# Nanobody mutations at a glycoside hydrolase family 13 interface

The target was a glycoside hydrolase family 13 N-terminal domain-containing protein from Desulfobulbaceae, possibly a single domain of it.

Target sequence: MKRVFCLCVGVTLLSGCASHSCRVEGGTLTLLLDRPGAAQVALAISLDRFTPRPAHRTSDAWAVSVPAGASFRYFYLVDNQVFLPDCRLREQDDFGAWNCVYEPEL

Starting nanobody, numbered sequentially along the chain: EVQLVESGGGLVQPGGSLRLSCAASGFTISTYRMAWFRQAPGKEREGVSGIITVINLTYYADSVKGRFTISSDNAKNTVYLQMNSLRPEDTAVYYCARPNDDRPFGRKPEYVDYWGKGTLVTVSS

Modelled complex:
Amino acid sequence: MKRVFCLCVGVTLLSGCASHSCRVEGGTLTLLLDRPGAAQVALAISLDRFTPRPAHRTSDAWAVSVPAGASFRYFYLVDNQVFLPDCRLREQDDFGAWNCVYEPEL
Amino acid sequence: EVQLVESGGGLVQPGGSLRLSCAASGFTISTYRMAWFRQAPGKEREGVSGIITVINLTYYADSVKGRFTISSDNAKNTVYLQMNSLRPEDTAVYYCARPNDDRPFGRKPEYVDYWGKGTLVTVSS
């Protein structure tokens, strides 16, 4: 269940892209972020006012699980810095900051 | 009971500085987002700055970026707005606010659950 999405600008041979994916199993949403060089990753979601939720390192990615039943806005903290993955749904707030959006499918 | 009490407003010359304070009670600011709004005469109340206190992530309207700084002191349950390089168009009543939890940061009044009483800032020669 790994998705690689590469956003490369210019002529660099190194991918600066981070793979971001999610899956839903049994009412649990698991978000995955491919940042193997990171020392720590956390997820911040709107449902608890962006309180950092530590991700755990797996062999393939950083993983964090949240309940799947509600819509929310989110971003990651990668080594304590805001990181917005290449999510398909996103929303800009009135201050010009972007957030990813999760919406449960019907 | 949630209360927000602003202080630090006053009269200042263009180019001057003021620091606004917002003392919060009835809740712990470190678990909430906080914001500053302002209302100039004849205008709608608008958000000028916001903070996600738990991670110290700050947001600014374009008109105040580089001049205003929002911060919090979680031990004192207090939010600050440092206003530098003040201009006549910054003249307004400034309000401390606790925004809605489940919406993006908004600059419109409907994005706020609780308001302070306001403190007047006048920038004039």
């Amino acid at each position: 269940m790994k998705r690689v999405f590469c956003l490369c600008v210019g002529v660099t041979l190194l991918s600066g892209c981070a793979s971001h994916s999610c899956r839903v199993e049994g009412g649990t949403l698991t978000l995955l972020l491919d940042r193997p060089g990171a020392a720590q990753v956390a997820l911040a979601i709107s449902l608890d006012r962006f309180t950092p939720r530590p991700a755990h390192r797996t062999s393939d990615a950083w993983a964090v699980s949240v309940p799947a039943g509600a819509s929310f806005r989110y971003f990651y903290l990668v080594d304590n810095q805001v990181f917005l993955p290449d999510c398909r749904l996103r929303e800009q707030d009135d201050f010009g900051a972007w957030n990813c959006v999760y919406e449960p499918e019907l | 009971e949630v209360q927000l009490v602003e202080s630090g407003g006053g009269l200042v010359q263009p180019g001057g500085s003021l620091r606004l304070s917002c003392a919060a009670s009835g809740f712990t600011i470190s678990t909430y987002r906080m914001a500053w709004f302002r209302q100039a005469p004849g205008k709608e109340r608008e958000g000028v700055s916001g903070i996600i206190t738990v991670i110290n992530l700050t947001y600014y309207a374009d008109s105040v970026k580089g001049r205003f700084t929002i911060s919090s002191d979680n031990a004192k349950n207090t939010v600050y707005l440092q206003m530098n390089s003040l201009r006549p168009e910054d003249t307004a009543v400034y309000y401390c606010a606790r925004p809605n939890d489940d919406r993006p940061f908004g600059r419109k009044p409907e994005y706020v659950d609780y308001w302070g009483k306001g403190t007047l800032v006048t920038v004039s020669s």

Nothing here was measured: the structures were predicted, and every statement about binding was inferred from them.

## CDR2 and CDR3 around target F50 and the D93–F95 loop

Round 1 combined the binder mutations I52V, G106N and R107D. I52 had rested on target F50, G106 had grazed target D94 and F95, and R107 had lain against both, with a backbone hydrogen bond to D94. The modelled interface deteriorated sharply, so the starting design remained the reference, the best design so far. V52 scarcely reached F50, D107 put a negative charge beside D94, and binder F105 lost its backbone bond to D94. Charge repulsion and looser packing were both plausible causes.

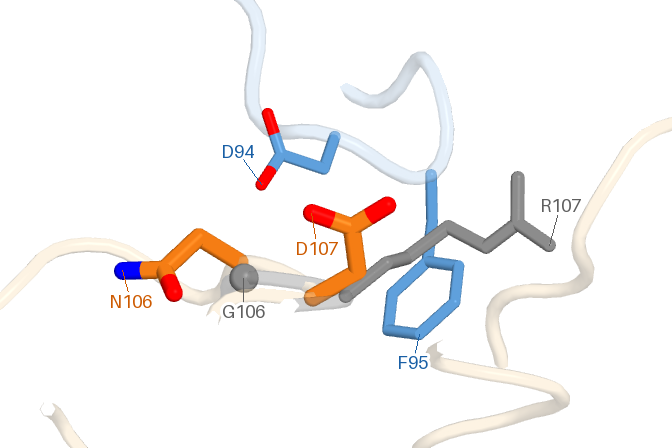
Binder R107D and G106N beside target D94 and F95, with old side chains gray, new ones orange and target residues blue. These views use one predicted model apiece and draw its polar contacts as dashes; some don't hold up in repeat predictions, and the text doesn't count them.

Round 2 introduced V54R, T58P and F105Y. V54 had brushed target residues R49 to P52, T58 had no steady partner, and F105 had sat on target D93 and F95. The set was predicted to be very harmful and was dropped. The nanobody could not be placed reliably, leaving the cause unresolved, though proline may have strained the CDR2 backbone.

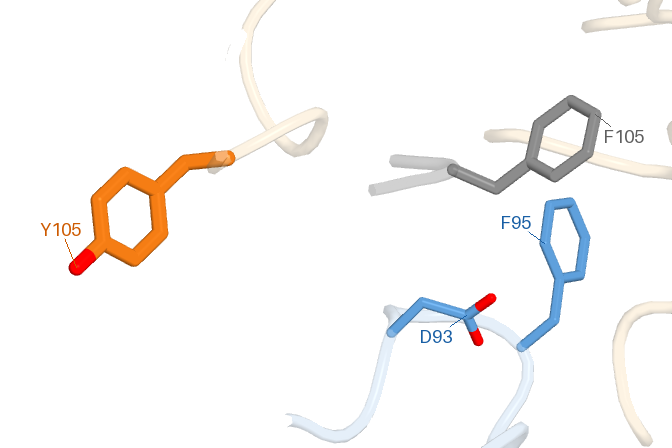
Binder F105Y near target D93 and F95, with the variant laid onto the earlier pose.

Round 3 tested F105R alone, replacing the ring that lay against target D93 and F95. The modelled interface improved, and this became the reference. R105 kept those contacts and the backbone bond to target D94, while adding a salt bridge to D93, a hydrogen bond to target N99 and contact with target A97. Arginine probably suited this acidic loop because its long stem could still pack while its tip supplied an opposite charge.

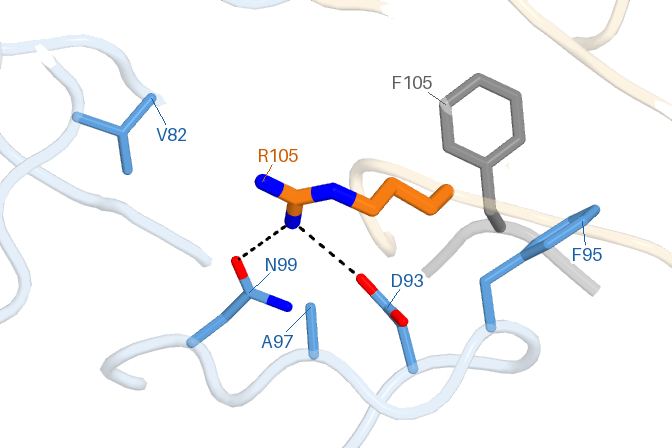
Binder F105R among target V82, D93, F95, A97 and N99.

Round 4 paired G50A with R103Y. Binder G50 had no steady contact, whereas R103 had touched target E91 and D93 and formed a salt bridge with D94. The pair was predicted to be strongly harmful and was not kept. A50 reached target F95 and Y103 lay against D93 and D94, but that salt bridge was gone, and binder P104 lost target F75 and N99. These losses may have outweighed the new packing.

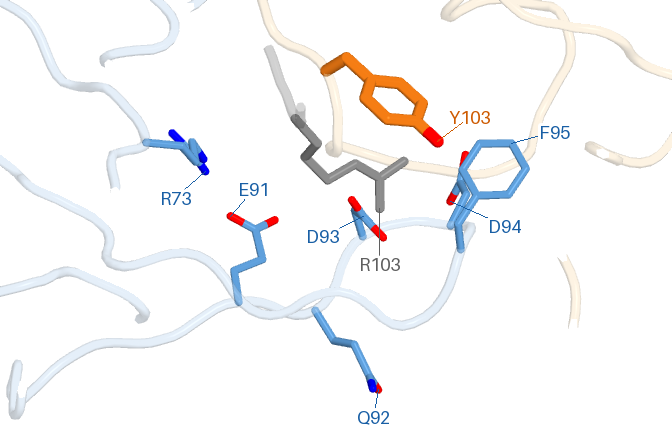
Binder R103Y beside target R73 and the stretch from E91 to F95.

In round 5, V54I enlarged a CDR2 side chain resting on target P52. It was predicted to be harmless but offered no clear gain, so valine stayed. I54 touched target T51 as well as P52, suggesting that a little extra packing here mattered little.

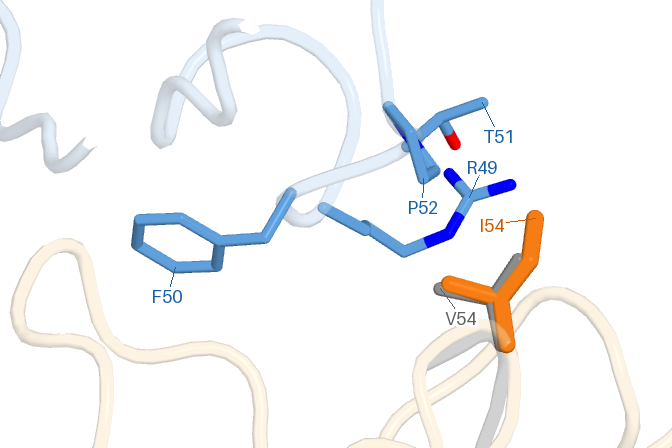
Binder V54I alongside target R49, F50, T51 and P52.

## The target's F75 strand and R49 loop

Round 6 brought together L57K, P104V and G106M. L57 had contacted target V82, P104 had sat against target F50, F75 and N99, and G106 had only skimmed target D94 and F95. The combination was predicted to be helpful, and all three joined F105R in the reference.

K57 reached both F75 and V82, V104 moved to target R73, and M106 lay on F95 with a backbone hydrogen bond to D94. Binder D101 also regained a salt bridge with target R49. Replacing a proline and a glycine probably reshaped CDR3, while the long lysine and methionine chains covered hydrophobic surface, but no single mutation could be credited.

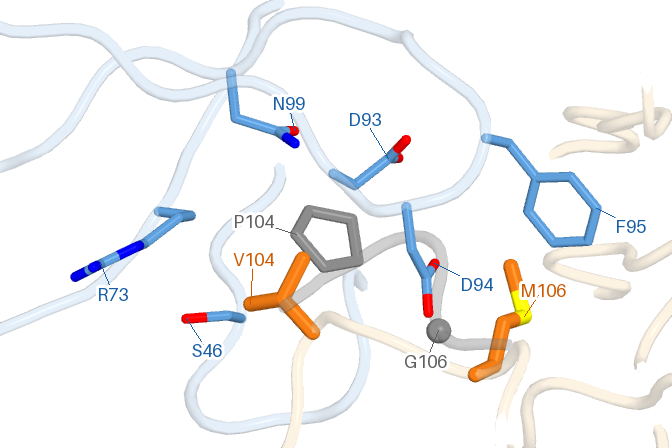
Binder P104V and G106M near target R73, D93, D94, F95 and N99, with the old binder laid onto the new pose.

Round 7 tried I52D and I55F. I52 had leaned on target F50, and I55 had nestled among target P52, F75 and L77. The modelled interface deteriorated badly, and the reference stood. No dependable pose emerged. A carboxylate against F50 could have been costly to bury, and a rigid ring might not have fitted the space around I55.

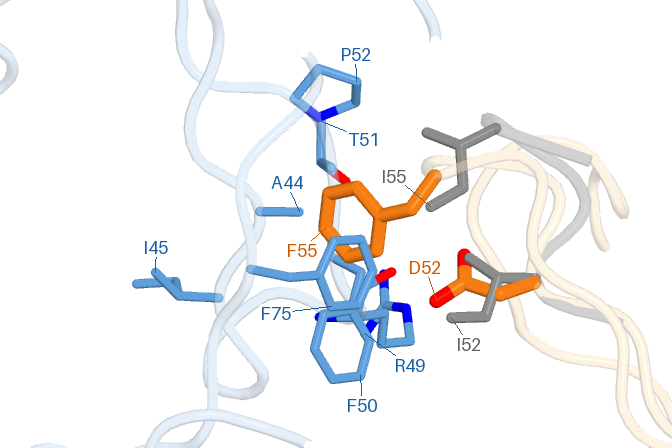
Binder I55F and I52D near target R49, F50, P52 and F75, with the variant laid onto the earlier pose.

Round 8 exchanged two tyrosines through Y32W and Y59W. Y32 had lain against target R49, and Y59 against target F95 and A97. The pair was predicted to be highly harmful and was discarded. The pose was too uncertain to interpret, though either larger ring may have crowded its site.

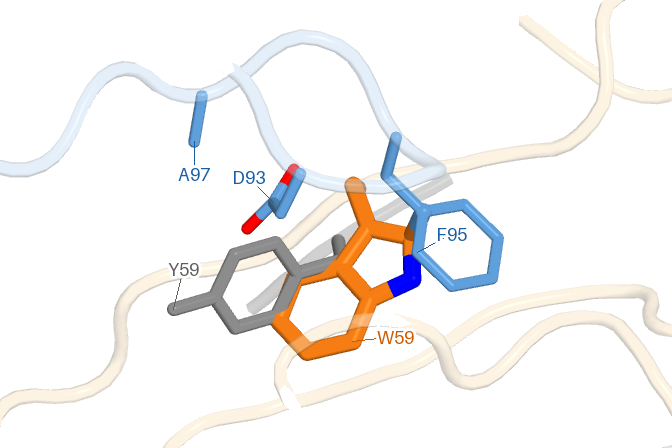
Binder Y59W with target D93, F95 and A97.

## CDR3 against target D94 and F95

Round 9 made R105F and R107K. By then R105 rested only on target D94, while R107 contacted D94 and F95 and hydrogen-bonded to D94. A large deterioration of the modelled interface followed, so both arginines stayed. F105 hardly reached the target, and although K107 kept its packing, the backbones of K107 and M106 no longer bonded to D94. A weaker hold on that residue was a likely cause, though the two mutations could not be separated.

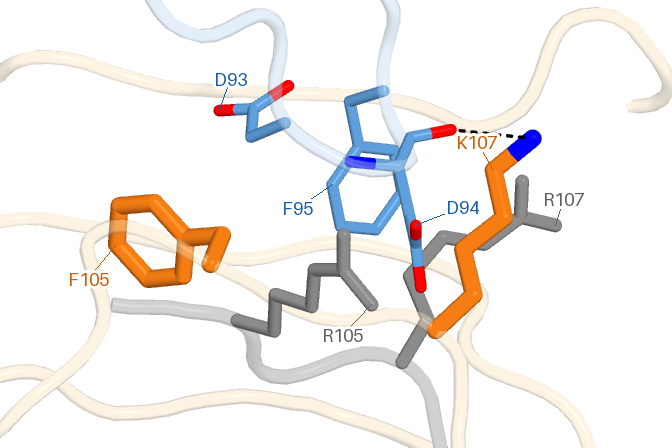
Binder R107K and R105F beside target D93, D94 and F95.

Round 10 tested M106I, at a residue that lay on target F95 and bonded to target D94 through its backbone. The mutation was predicted to be very harmful, and methionine was retained. I106 kept both contacts, but neighboring binder R107 lost its hydrogen bond to the D94 backbone. Branching close to the main chain may have distorted the loop, although the contacts did not fully explain so large an effect.

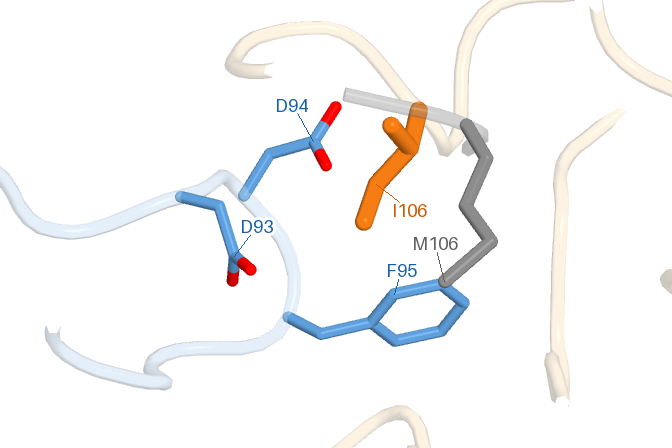
Binder M106I next to target D93, D94 and F95.

## Across the three CDRs, from target R49 to F95

Round 11 combined I55V, Y59E and D101I. I55 had touched target P52, F75 and L77, Y59 had covered target F95 and A97, and D101 had formed the salt bridge with target R49. The modelled interface deteriorated severely, and none was carried forward. With no reliable pose, the shorter side chain at 55, the charge at 59 and the missing acid at 101 all remained possible causes.

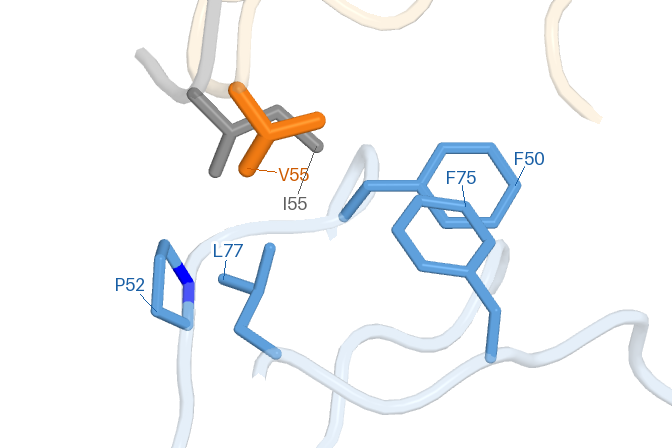
Binder I55V among target F50, P52, F75 and L77.

Round 12 introduced T31L, I55K and R105K. The T31 backbone had hydrogen-bonded to target R49, I55 had occupied the target's P52, F75 and L77 patch, and R105 had touched target D94. Together they were predicted to be strongly harmful and were set aside. The complex had no trustworthy arrangement. Placing lysine's charge in the hydrophobic patch was a plausible cause, but it was not tested alone.

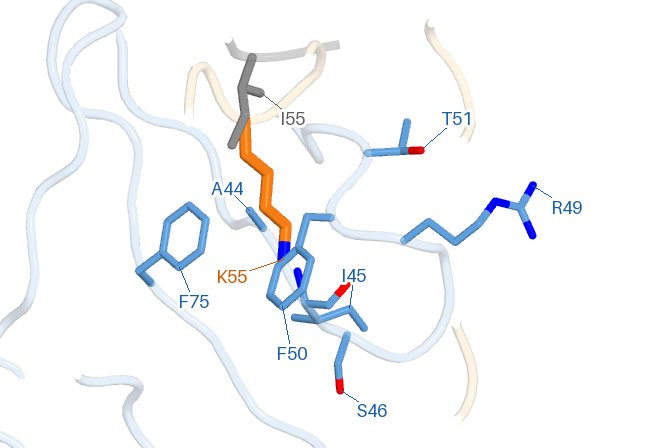
Binder I55K near target S46, R49, F50 and F75, with the variant laid onto the earlier pose.

Round 13 made the single mutation Y32D, putting an acid where a ring had lain against target R49. The modelled interface deteriorated greatly, and tyrosine stayed. No convincing pose was found. Aspartate was perhaps too short to pair with R49, and it lacked the flat face that tyrosine offers an arginine.

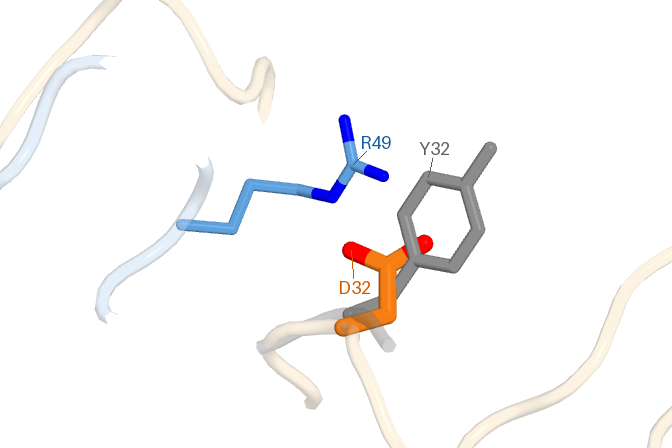
Binder Y32D beside target R49, with the variant laid onto the earlier pose.

In round 14, R107L replaced the arginine that contacted target D94 and F95 and hydrogen-bonded to D94. This was predicted to be very harmful, leaving the reference unchanged. The nanobody's placement became uncertain. Leucine carries neither a positive charge nor a side-chain hydrogen bond donor, which probably made it a poor partner for the acidic loop.

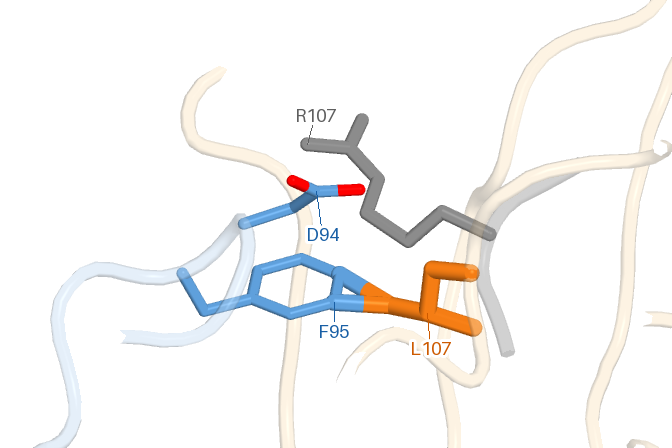
Binder R107L with target D94 and F95.

## CDR3 and the CDR2 residues near target F95

Round 15 applied G50A and R103Y to the current reference. Here binder G50 had lightly touched target F95, and R103 had no steady target contact. The modelled interface improved, and both mutations entered the reference.

A50 met F95, while Y103 settled against target S46 and F50. Binder V104 traded target R73 for E91 and gained a backbone-to-backbone bond with target D94, although binder T31 lost its bond to R49. The same pair had been predicted to be strongly harmful in round 4, when it removed a salt bridge. The round 6 mutations had apparently freed position 103 and let a tyrosine there reach a better-suited, partly aromatic surface.

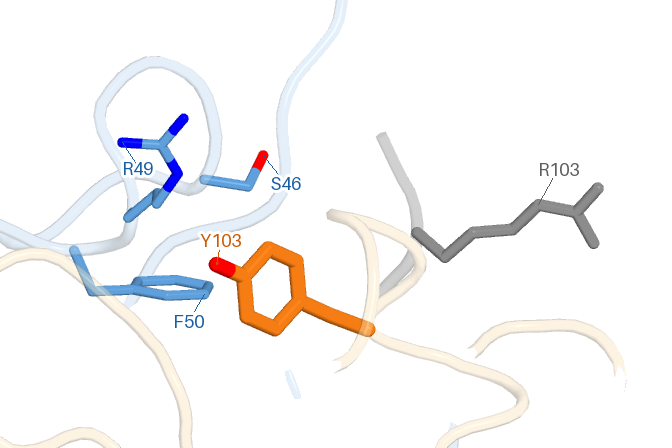
Binder R103Y near target S46, R49 and F50, with the old binder laid onto the new pose.

Round 16 tested R105K, at an arginine that now only grazed target D94. The modelled interface was essentially unchanged, and the reference kept arginine. K105 made the same faint contact, suggesting that the specific arginine interactions of round 3 were no longer needed.

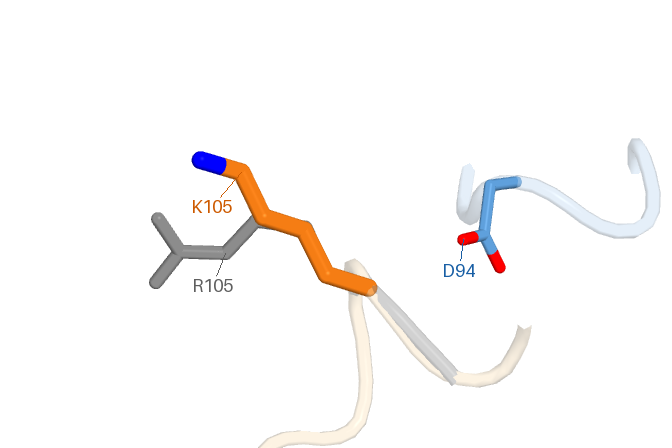
Binder R105K beside target D94.

Round 17 combined Y59L, V104T and R107K. Y59 had covered target F95 and A97, V104 had touched target E91, and R107 had lain against target D94 and F95. The trio was predicted to be highly harmful and was rejected. L59 lost A97 and T104 lost E91, while the backbone bonds to D94 and the packing at 107 persisted. Reduced packing may have contributed, but an effect of K107 could not be excluded.

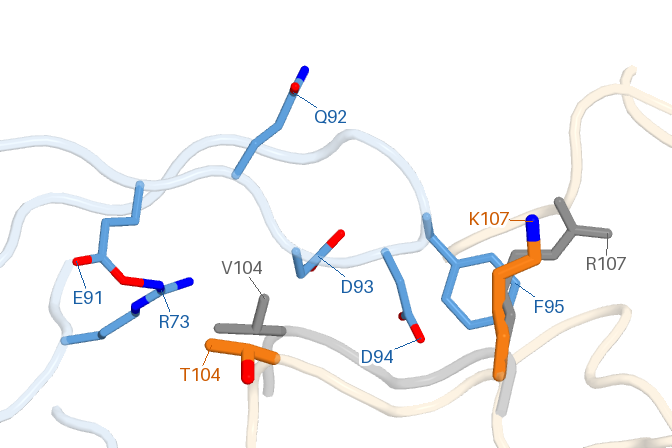
Binder V104T and R107K near target R73 and the stretch from E91 to F95.

## The whole interface

The best design was the round 15 reference, carrying G50A, L57K, R103Y, P104V, F105R and G106M. Its modelled interface was confidently predicted and much improved over the start.

Final sequence: EVQLVESGGGLVQPGGSLRLSCAASGFTISTYRMAWFRQAPGKEREGVSAIITVINKTYYADSVKGRFTISSDNAKNTVYLQMNSLRPEDTAVYYCARPNDDYVRMRKPEYVDYWGKGTLVTVSS

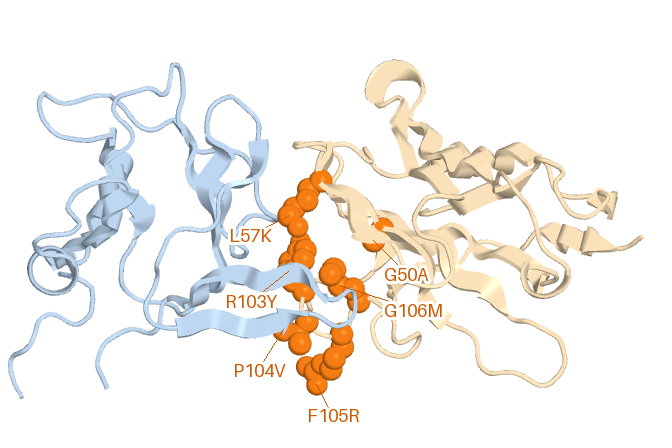
The final complex, with the target pale blue, the binder pale orange and side chains that differ from the start as orange spheres.

The predictions favored a CDR3 that held target D94 through the backbones of binder V104, M106 and R107, with unbranched methionine at 106 and arginine at 107 lying on target F95. Binder A50 and Y59 also met F95. On the target's hydrophobic surface, they favored aliphatic I52 against F50, I55 against P52, F75 and L77, and the long chain of K57 across F75 and V82. Target R49 was served by the ring of binder Y32 and the acid of D101. Tyrosine at 103, tested only with A50, was favored only after the round 6 mutations. Position 54 accepted valine or isoleucine, and 105 ultimately accepted arginine or lysine.

The clearest mutations to avoid were Y32D, M106I and R107L, each predicted to be very harmful alone. Charges at 52 or 55, resizing I55, replacing Y59 or D101, and aspartate or lysine at 107 were disfavored only in combinations, so those warnings were less certain.